Client: The target is the flagellar assembly factor FliW from Paenibacillus.

Target sequence: MHVPNMENEEVRVKEEVFEFKNGIPGFEQYNRYMIQSHDEYFSILQSVENEGVAFIITNPFIFFNEYEFELSDNDQELLGITNIKDVVVRSIVTWGDDPTKTTTNLMAPIILNVQNKRGRQVVLYPTPYNSKHPLLIQDSGKKGGEE

Starting minibinder sequence: MRERQEELLQELLDDMGQPPILASLMSDEEVRESLKRIKEYIENGEFFGEPNEYSYEVILEIIDEVLSE

Folding the sequences together gives this model.
Amino acid sequence: MHVPNMENEEVRVKEEVFEFKNGIPGFEQYNRYMIQSHDEYFSILQSVENEGVAFIITNPFIFFNEYEFELSDNDQELLGITNIKDVVVRSIVTWGDDPTKTTTNLMAPIILNVQNKRGRQVVLYPTPYNSKHPLLIQDSGKKGGEE
Amino acid sequence: MRERQEELLQELLDDMGQPPILASLMSDEEVRESLKRIKEYIENGEFFGEPNEYSYEVILEIIDEVLSE
């Protein structure tokens, strides 16, 4: 299933609890997350099982207009996806003290099925996308682009 | 104290674009279990978008070495 740039409705995911059957990589013991909107660009994926476990997430299509990927048959089955219109895509955001170093994980998006309230972090392989893709597209650091 | 295990886990999670771990939230056993699960994901081709098996093989060897300590 090809997942193009889609404008997902925030209303369909706000305040909903999603079941991550096998958890999120590195955090597999937590299987239930709630999405809490923070602002227009960022939300919190909050474990309902442990207050100390939460992820900052964004809609990657807002920042990366050409972002797209193929969702495997296996991931579609695990998520119970039968209609692409039920698919919501988010990406985990990592920020530090320097906002120009903020990154988002385009290699492994969070896929939500808003029809059945299932979620899964899906690793796209092979993919041109990076797990630490710069979010603010700044080069003020002068960190030698080989490219 | 399993400092090397925790450091390796933090690096692998960072490579995967995951948030850093608050070390106080995970026991030594949880750190080891997370490393074992990451190894399984690498072996199944589910964790890194790395096309070169030599890179995966080195990571797996490092995980095995760290877990054997």

Consultant: All the structures and binding changes discussed here are computational predictions, not experimental observations.

Client: What does S34A, in the binder's second helix, do?

Consultant: The modelled interaction gets weaker. The mutation removes a hydroxyl group, but neither the starting design nor this variant is placed reliably on the target, so no particular contact can be blamed. The starting design is the current lead.

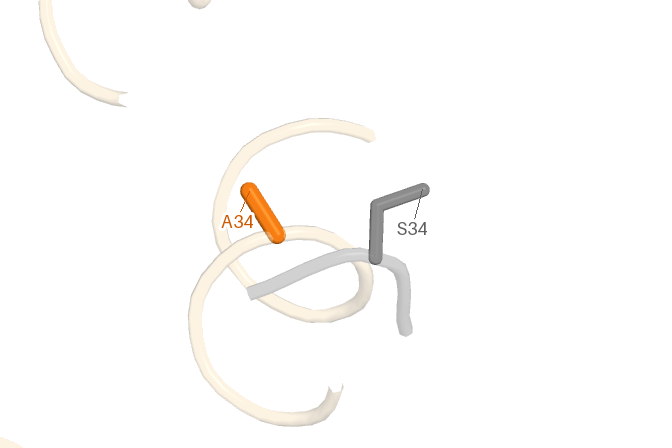
S34A, with the earlier binder overlaid on the new pose and no target residue near enough to draw; close-ups show old side chains in gray, new ones in orange and target residues in blue. In every panel, a dashed line is a polar contact in that particular model; the discussion ignores those that don't recur across predictions.

Client: And D14S, in the first helix?

Consultant: The prediction is essentially unchanged. A negative charge gives way to a small, neutral side chain, and the binding arrangement remains uncertain. The current lead keeps D14.

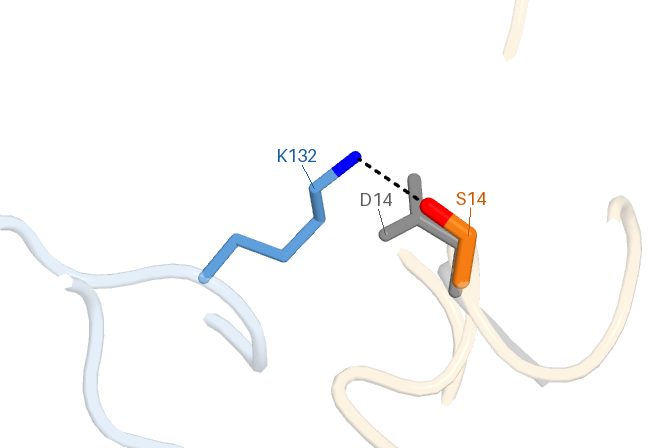
D14S, shown with target K132.

Client: What about E46D/F47E, in the loop after the second helix?

Consultant: That variant underperforms in silico. It shortens an acidic side chain and replaces an aromatic ring with another acid. Without a dependable pose, the cause is unclear, and neither mutation is kept.

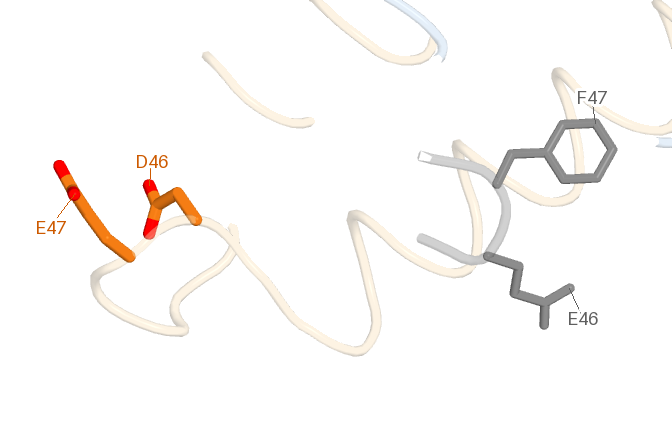
E46D/F47E, with the earlier binder overlaid on the new pose and no target residue within drawing range.

Client: How does M16Y, at the end of the first helix, fare?

Consultant: It comes out behind in the prediction. Tyrosine is bulkier and less adaptable than methionine, but the placement is too uncertain to say whether that matters here. M16 stays.

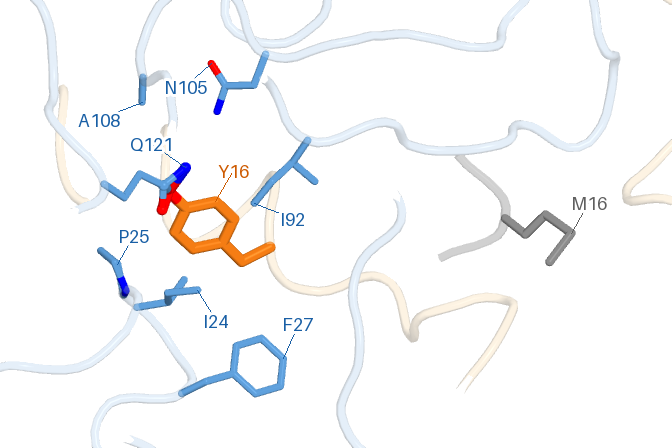
M16Y, with the earlier binder overlaid on the new pose, beside target residues including P25, F27 and N105.

Client: Suppose G17P, in the loop after the first helix, is combined with Y56L in the third helix?

Consultant: The computed interaction weakens. Proline restricts a backbone that glycine leaves flexible, while leucine replaces an aromatic ring. Their effects can't be separated, and no trustworthy pose emerges, so both are dropped.

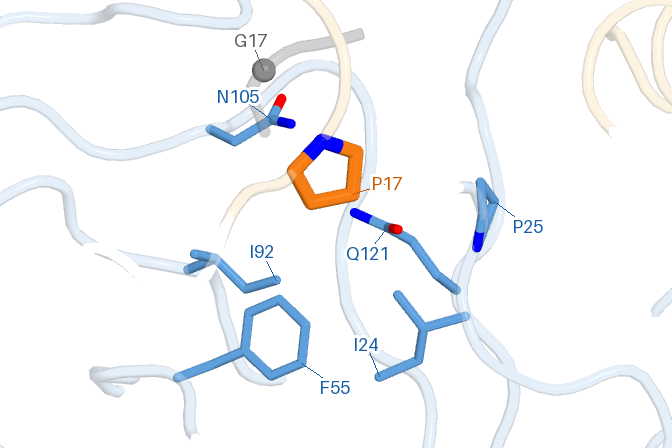
G17P, with the earlier binder overlaid on the new pose, near target P25, F55 and N105.

Client: What happens with Q18E/P19K, further along that loop?

Consultant: This pair falls behind the current lead in the prediction. It introduces opposite charges side by side and removes proline's backbone constraint. How the binder sits is still unresolved, leaving the loss unexplained.

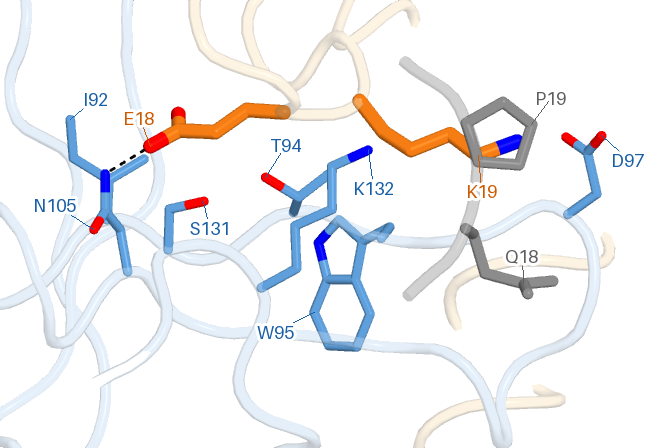
Q18E/P19K, with the earlier binder overlaid on the new pose, near target T94, W95 and N105.

Client: And D14I/S34E?

Consultant: It underperforms the current lead in silico. The first helix trades an acid for a hydrophobic side chain and the second gains an acid, but there are no reliable contacts to interpret. Neither is carried forward.

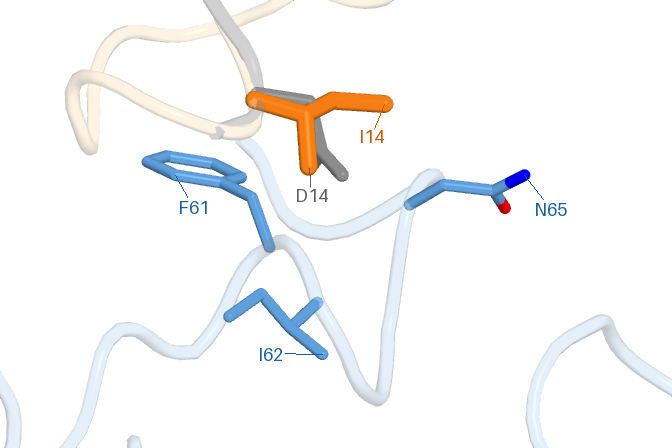
D14I, with the earlier binder overlaid on the new pose, alongside target F61, I62 and N65.

Client: What if S34A is paired with Q18L?

Consultant: The modelled interaction is weaker than the current lead's. Both mutations remove side-chain hydrogen-bonding groups, and the docking remains doubtful. S34A also loses on its own, so this says little about Q18L.

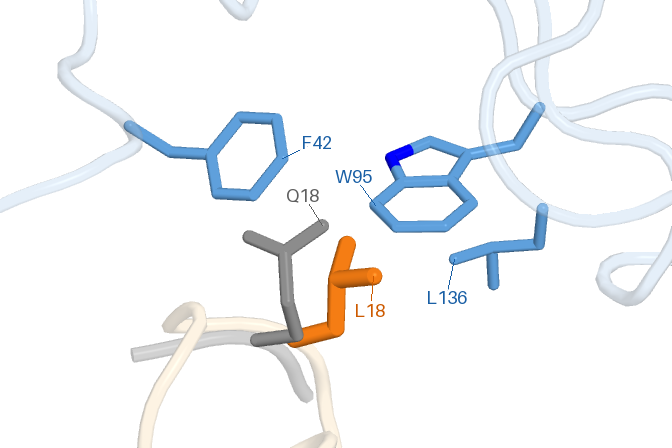
Q18L, with the earlier binder overlaid on the new pose, alongside target F42, W95 and L136.

Client: How about G17N/M26N, both in the loop between the first two helices?

Consultant: The variant comes out behind in the prediction. Polar amides replace a flexible glycine and a hydrophobic methionine. With no settled pose, I can't tell which matters, and the current lead stands.

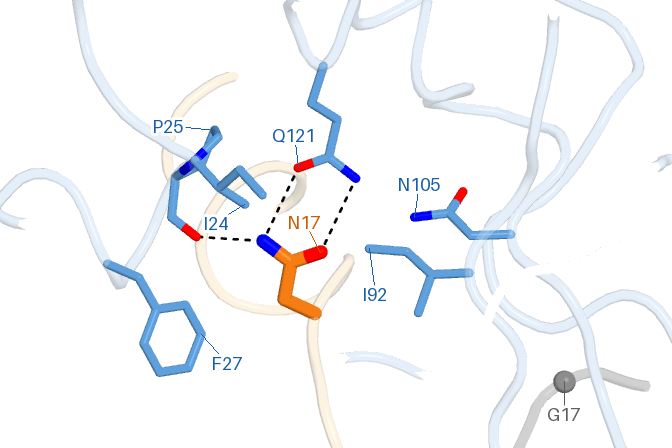
G17N, with the earlier binder overlaid on the new pose, near target P25, F27 and N105.

Client: What does E50A do, in the loop before the third helix?

Consultant: Predicted binding gets weaker. Alanine removes a charge and most of the side chain, but the uncertain structures don't reveal why that hurts. The binder keeps E50.

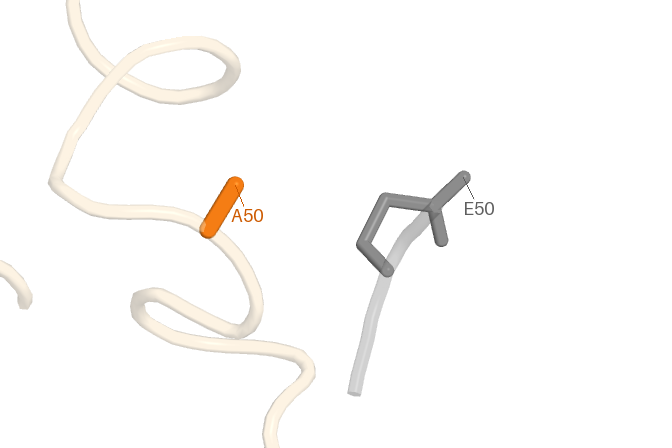
E50A, with the earlier binder overlaid on the new pose and no target residue close enough to show.

Client: And Q18W?

Consultant: It underperforms in silico. The large ring offers more surface for packing than glutamine, yet it produces no convincing placement on the target. The starting design remains the current lead.

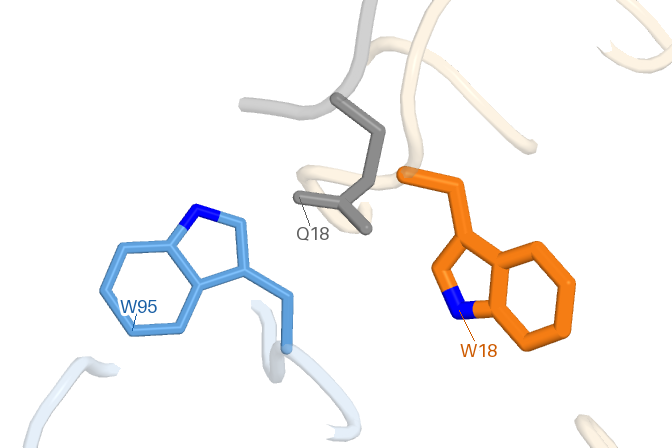
Q18W, with the earlier binder overlaid on the new pose, near target W95.

Client: What about E30D, in the second helix?

Consultant: The modelled interaction gets stronger, and the binder now takes up a credible pose. Its D30 rests against target Q29, hydrogen-bonds to that residue through its own backbone, and also hydrogen-bonds to target Y30.

Aspartate keeps glutamate's charge on a side chain one carbon shorter. That reach may suit this polar target loop better, although there is no reliable earlier pose for comparison. The E30D variant becomes the current lead.

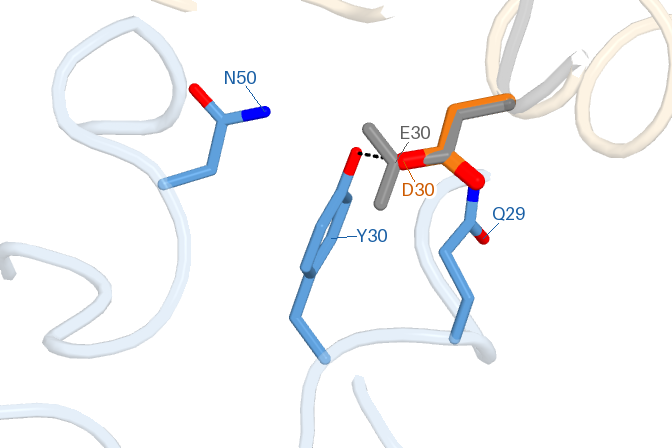
E30D, with the earlier binder overlaid on the new pose, beside target Q29, Y30 and N50.

Client: How does P20I/L22F, in the loop between the first two helices, compare?

Consultant: It outperforms the current lead in silico and replaces it. Binder P20 lies against target F27, whereas I20 reaches both F27 and F55. Binder L22 touches target G52 and shares a backbone-to-backbone hydrogen bond with it. F22 loses that bond but covers both G52 and target A54.

The surroundings shift too. Binder M26 moves from target F27 to G52, binder S34 comes against F27, and binder D30 gains a hydrogen bond to target N50. Binder L25 leaves G52, and binder Q18 loses its hydrogen bond to the backbone of target P25. Broader hydrophobic coverage of the target strand plausibly outweighs the losses, but neither mutation can be credited alone.

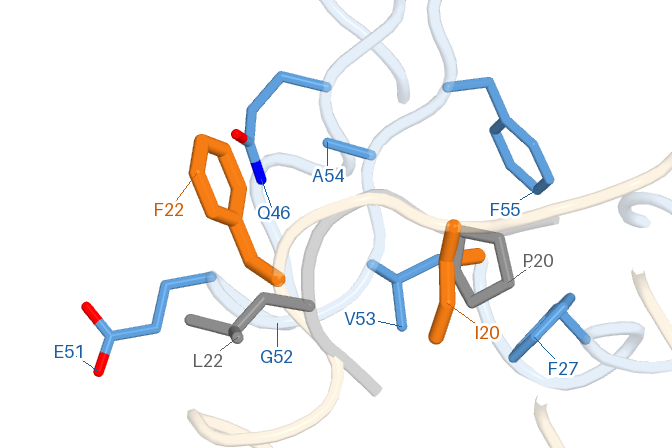
P20I/L22F, with target residues including F27, G52, A54 and F55.

Client: What comes of Y41R/L60I, in the second and third helices?

Consultant: This variant comes out ahead in the prediction and becomes the current lead. Binder R41 preserves the contact that Y41 makes with target P25 and adds a salt bridge to target E28. Arginine suits such a spot, since its hydrocarbon stem can lie against proline while its charged tip reaches an acid. Binder M26 also regains target F27.

Position 60 has no persistent contact with the target as either leucine or isoleucine. The salt bridge is a tempting explanation, but an indirect effect of L60I can't be excluded.

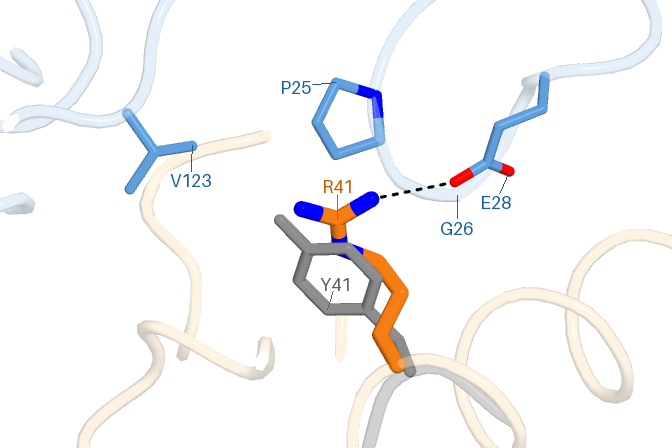
Y41R, with target P25, G26, E28 and V123.

Client: What if the charge there is reversed with R41D?

Consultant: The modelled interaction stays about the same. Binder D41 gives up the P25 contact and the salt bridge, and puts a negative charge near target E28. The backbone of binder G17 also loses its hydrogen bond to target N105. In return, D41 hydrogen-bonds to the backbone of target G26.

That new bond may compensate, or the salt bridge may contribute little, as is common for exposed charge pairs. Either way, a positive charge doesn't appear essential here. The current lead retains R41.

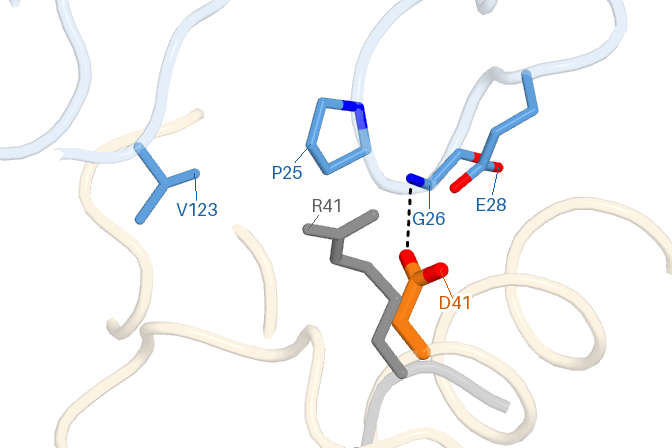
R41D, with target P25, G26, E28 and V123.

Client: What is the effect of I21A, between binder I20 and F22?

Consultant: The modelled interaction weakens. Binder I21 nestles against target I44, A54 and I56 and shares a backbone-to-backbone hydrogen bond with A54. Alanine keeps that bond and the A54 contact but no longer reaches either target isoleucine. Binder I20 also loses target V53, and the backbone of binder M16 switches its hydrogen bond from target N105 to S131.

The likely lesson is that backbone pairing isn't enough: this hydrophobic patch favors a side chain large enough to cover it. I21 stays.

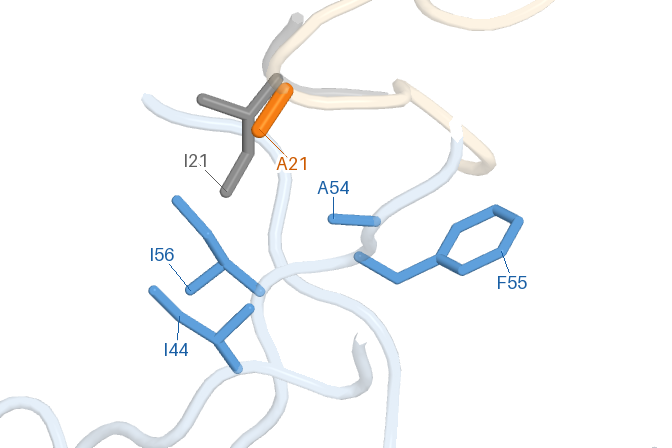
I21A, with target I44, A54, F55 and I56.

Client: And M16L/L25I, in the first helix and the following loop?

Consultant: The pair underperforms in silico, so neither is kept. Binder M16 sits against target P25 and hydrogen-bonds through its backbone to target N105, while L16 only grazes target N105 and S131. Binder I25 retains leucine's contact with target E51 and adds G52.

Elsewhere, binder Q18 trades its hydrogen bond with N105 for one with the P25 backbone, and binder I21 gains target F55. Binder I20 loses target V53, and binder M26 loses target F27. Branched leucine may fit less well than slender methionine at position 16, though L25I could share the responsibility.

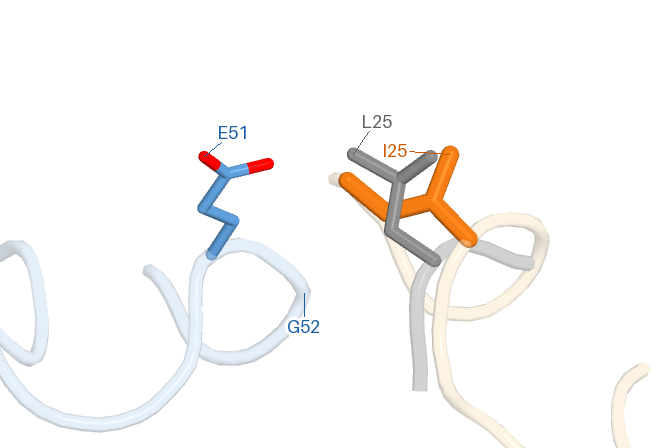
L25I, with target E51 and G52.

Client: What about D15F/V31I, in the first and second helices?

Consultant: It comes out ahead in the prediction and becomes the current lead. The contacts don't explain why. Binder position 15 only brushes target S131 and K132, whether it is aspartate or phenylalanine, and neither V31 nor I31 consistently touches the target. Better helix formation or packing within the binder is possible, but that is conjecture, and the two mutations can't be told apart.

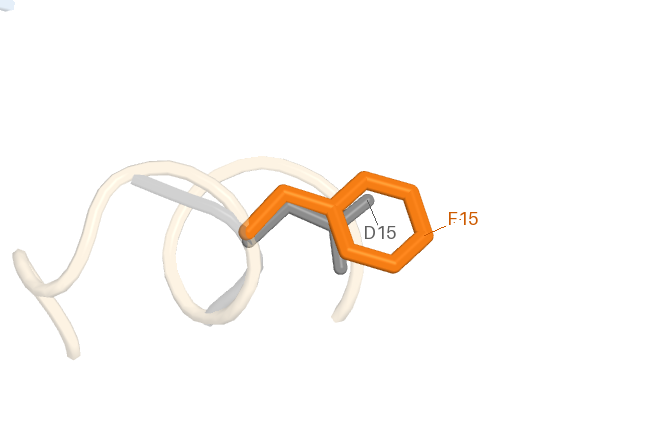
D15F, with no target residue near enough to be drawn.

Client: How does P19Y/S34T, in the first loop and second helix, fare?

Consultant: The modelled interaction gets much weaker, and both mutations are dropped. Binder P19 touches target T94, and Y19 spreads across target V93, T94 and W95. Binder T34 keeps serine's contact with target F27 but loses its hydrogen bond to the backbone of target G26. Meanwhile, binder I20 loses target V53 and A54, and binder M26 loses F27.

Proline may hold the loop in a shape that seats I20, or threonine's extra methyl group may disturb the fit beside G26. Either or both could be responsible. Wider contact at one position can come with poorer packing next door.

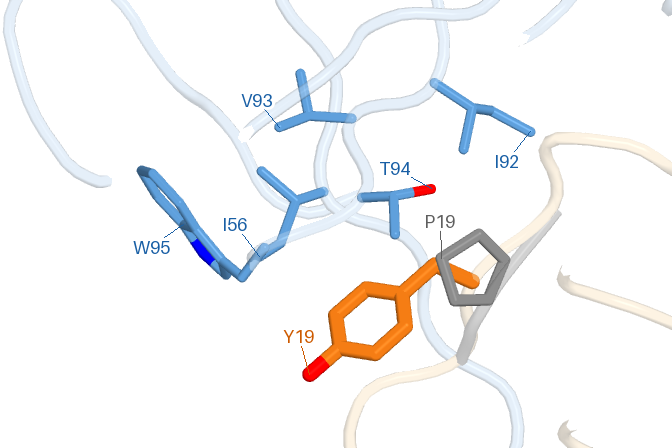
P19Y, with target residues including V93, T94 and W95.

Client: Which design is best overall, and what does this target want from a binder?

Consultant: The best carries D15F/P20I/L22F/E30D/V31I/Y41R/L60I. It far outperforms the starting design in silico, and its interface is predicted with confidence.

Final sequence: MRERQEELLQELLDFMGQPIIFASLMSDEDIRESLKRIKERIENGEFFGEPNEYSYEVIIEIIDEVLSE

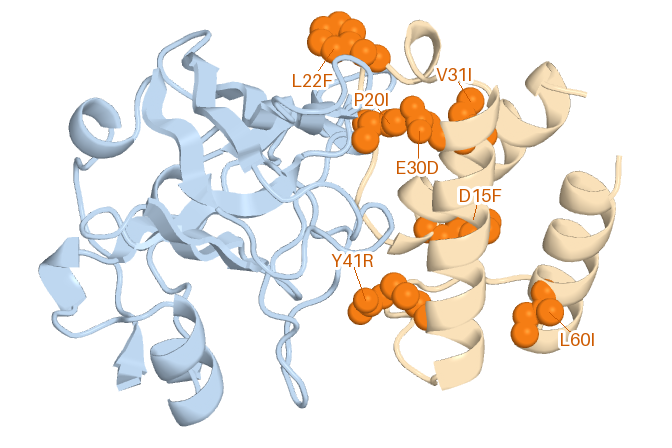
The whole final complex, with the target in pale blue, the binder in pale orange and side chains that differ from the start as orange spheres.

Consultant: The predictions favor a hydrophobic binder loop laid along target residues 52 to 56. Binder I21 has the most direct support, pairing its backbone with target A54 while its side chain covers I44 and I56. Substantial nonpolar neighbors extend that surface, with binder I20 against target F27 and V53 through F55, and binder F22 over G52 and A54.

The target loop around P25 and F27 also takes nonpolar partners. Binder L13 and M26 meet F27, while binder M16 and F48 meet P25, and F48 extends to target M107, A108 and V123. These roles rest mainly on the modelled structure.

Around that core, the predictions favor well-placed polar groups: a short acid at binder position 30 for target N50, and serine at 34 for the target G26 backbone. Binder Q18 hydrogen-bonds to target N105 and Q121, and the backbones of binder M16 and G17 also engage N105. Salt bridges join binder D14 to target K132 and binder R41 to target E28, but position 41 does about as well with aspartate.

The predictions argue against shrinking binder I21 to alanine, against the M16L/L25I pair, and especially against P19Y/S34T. All of these loosen binder I20's contact with the target strand, so added contacts appear worth pursuing only when that hydrophobic loop stays seated.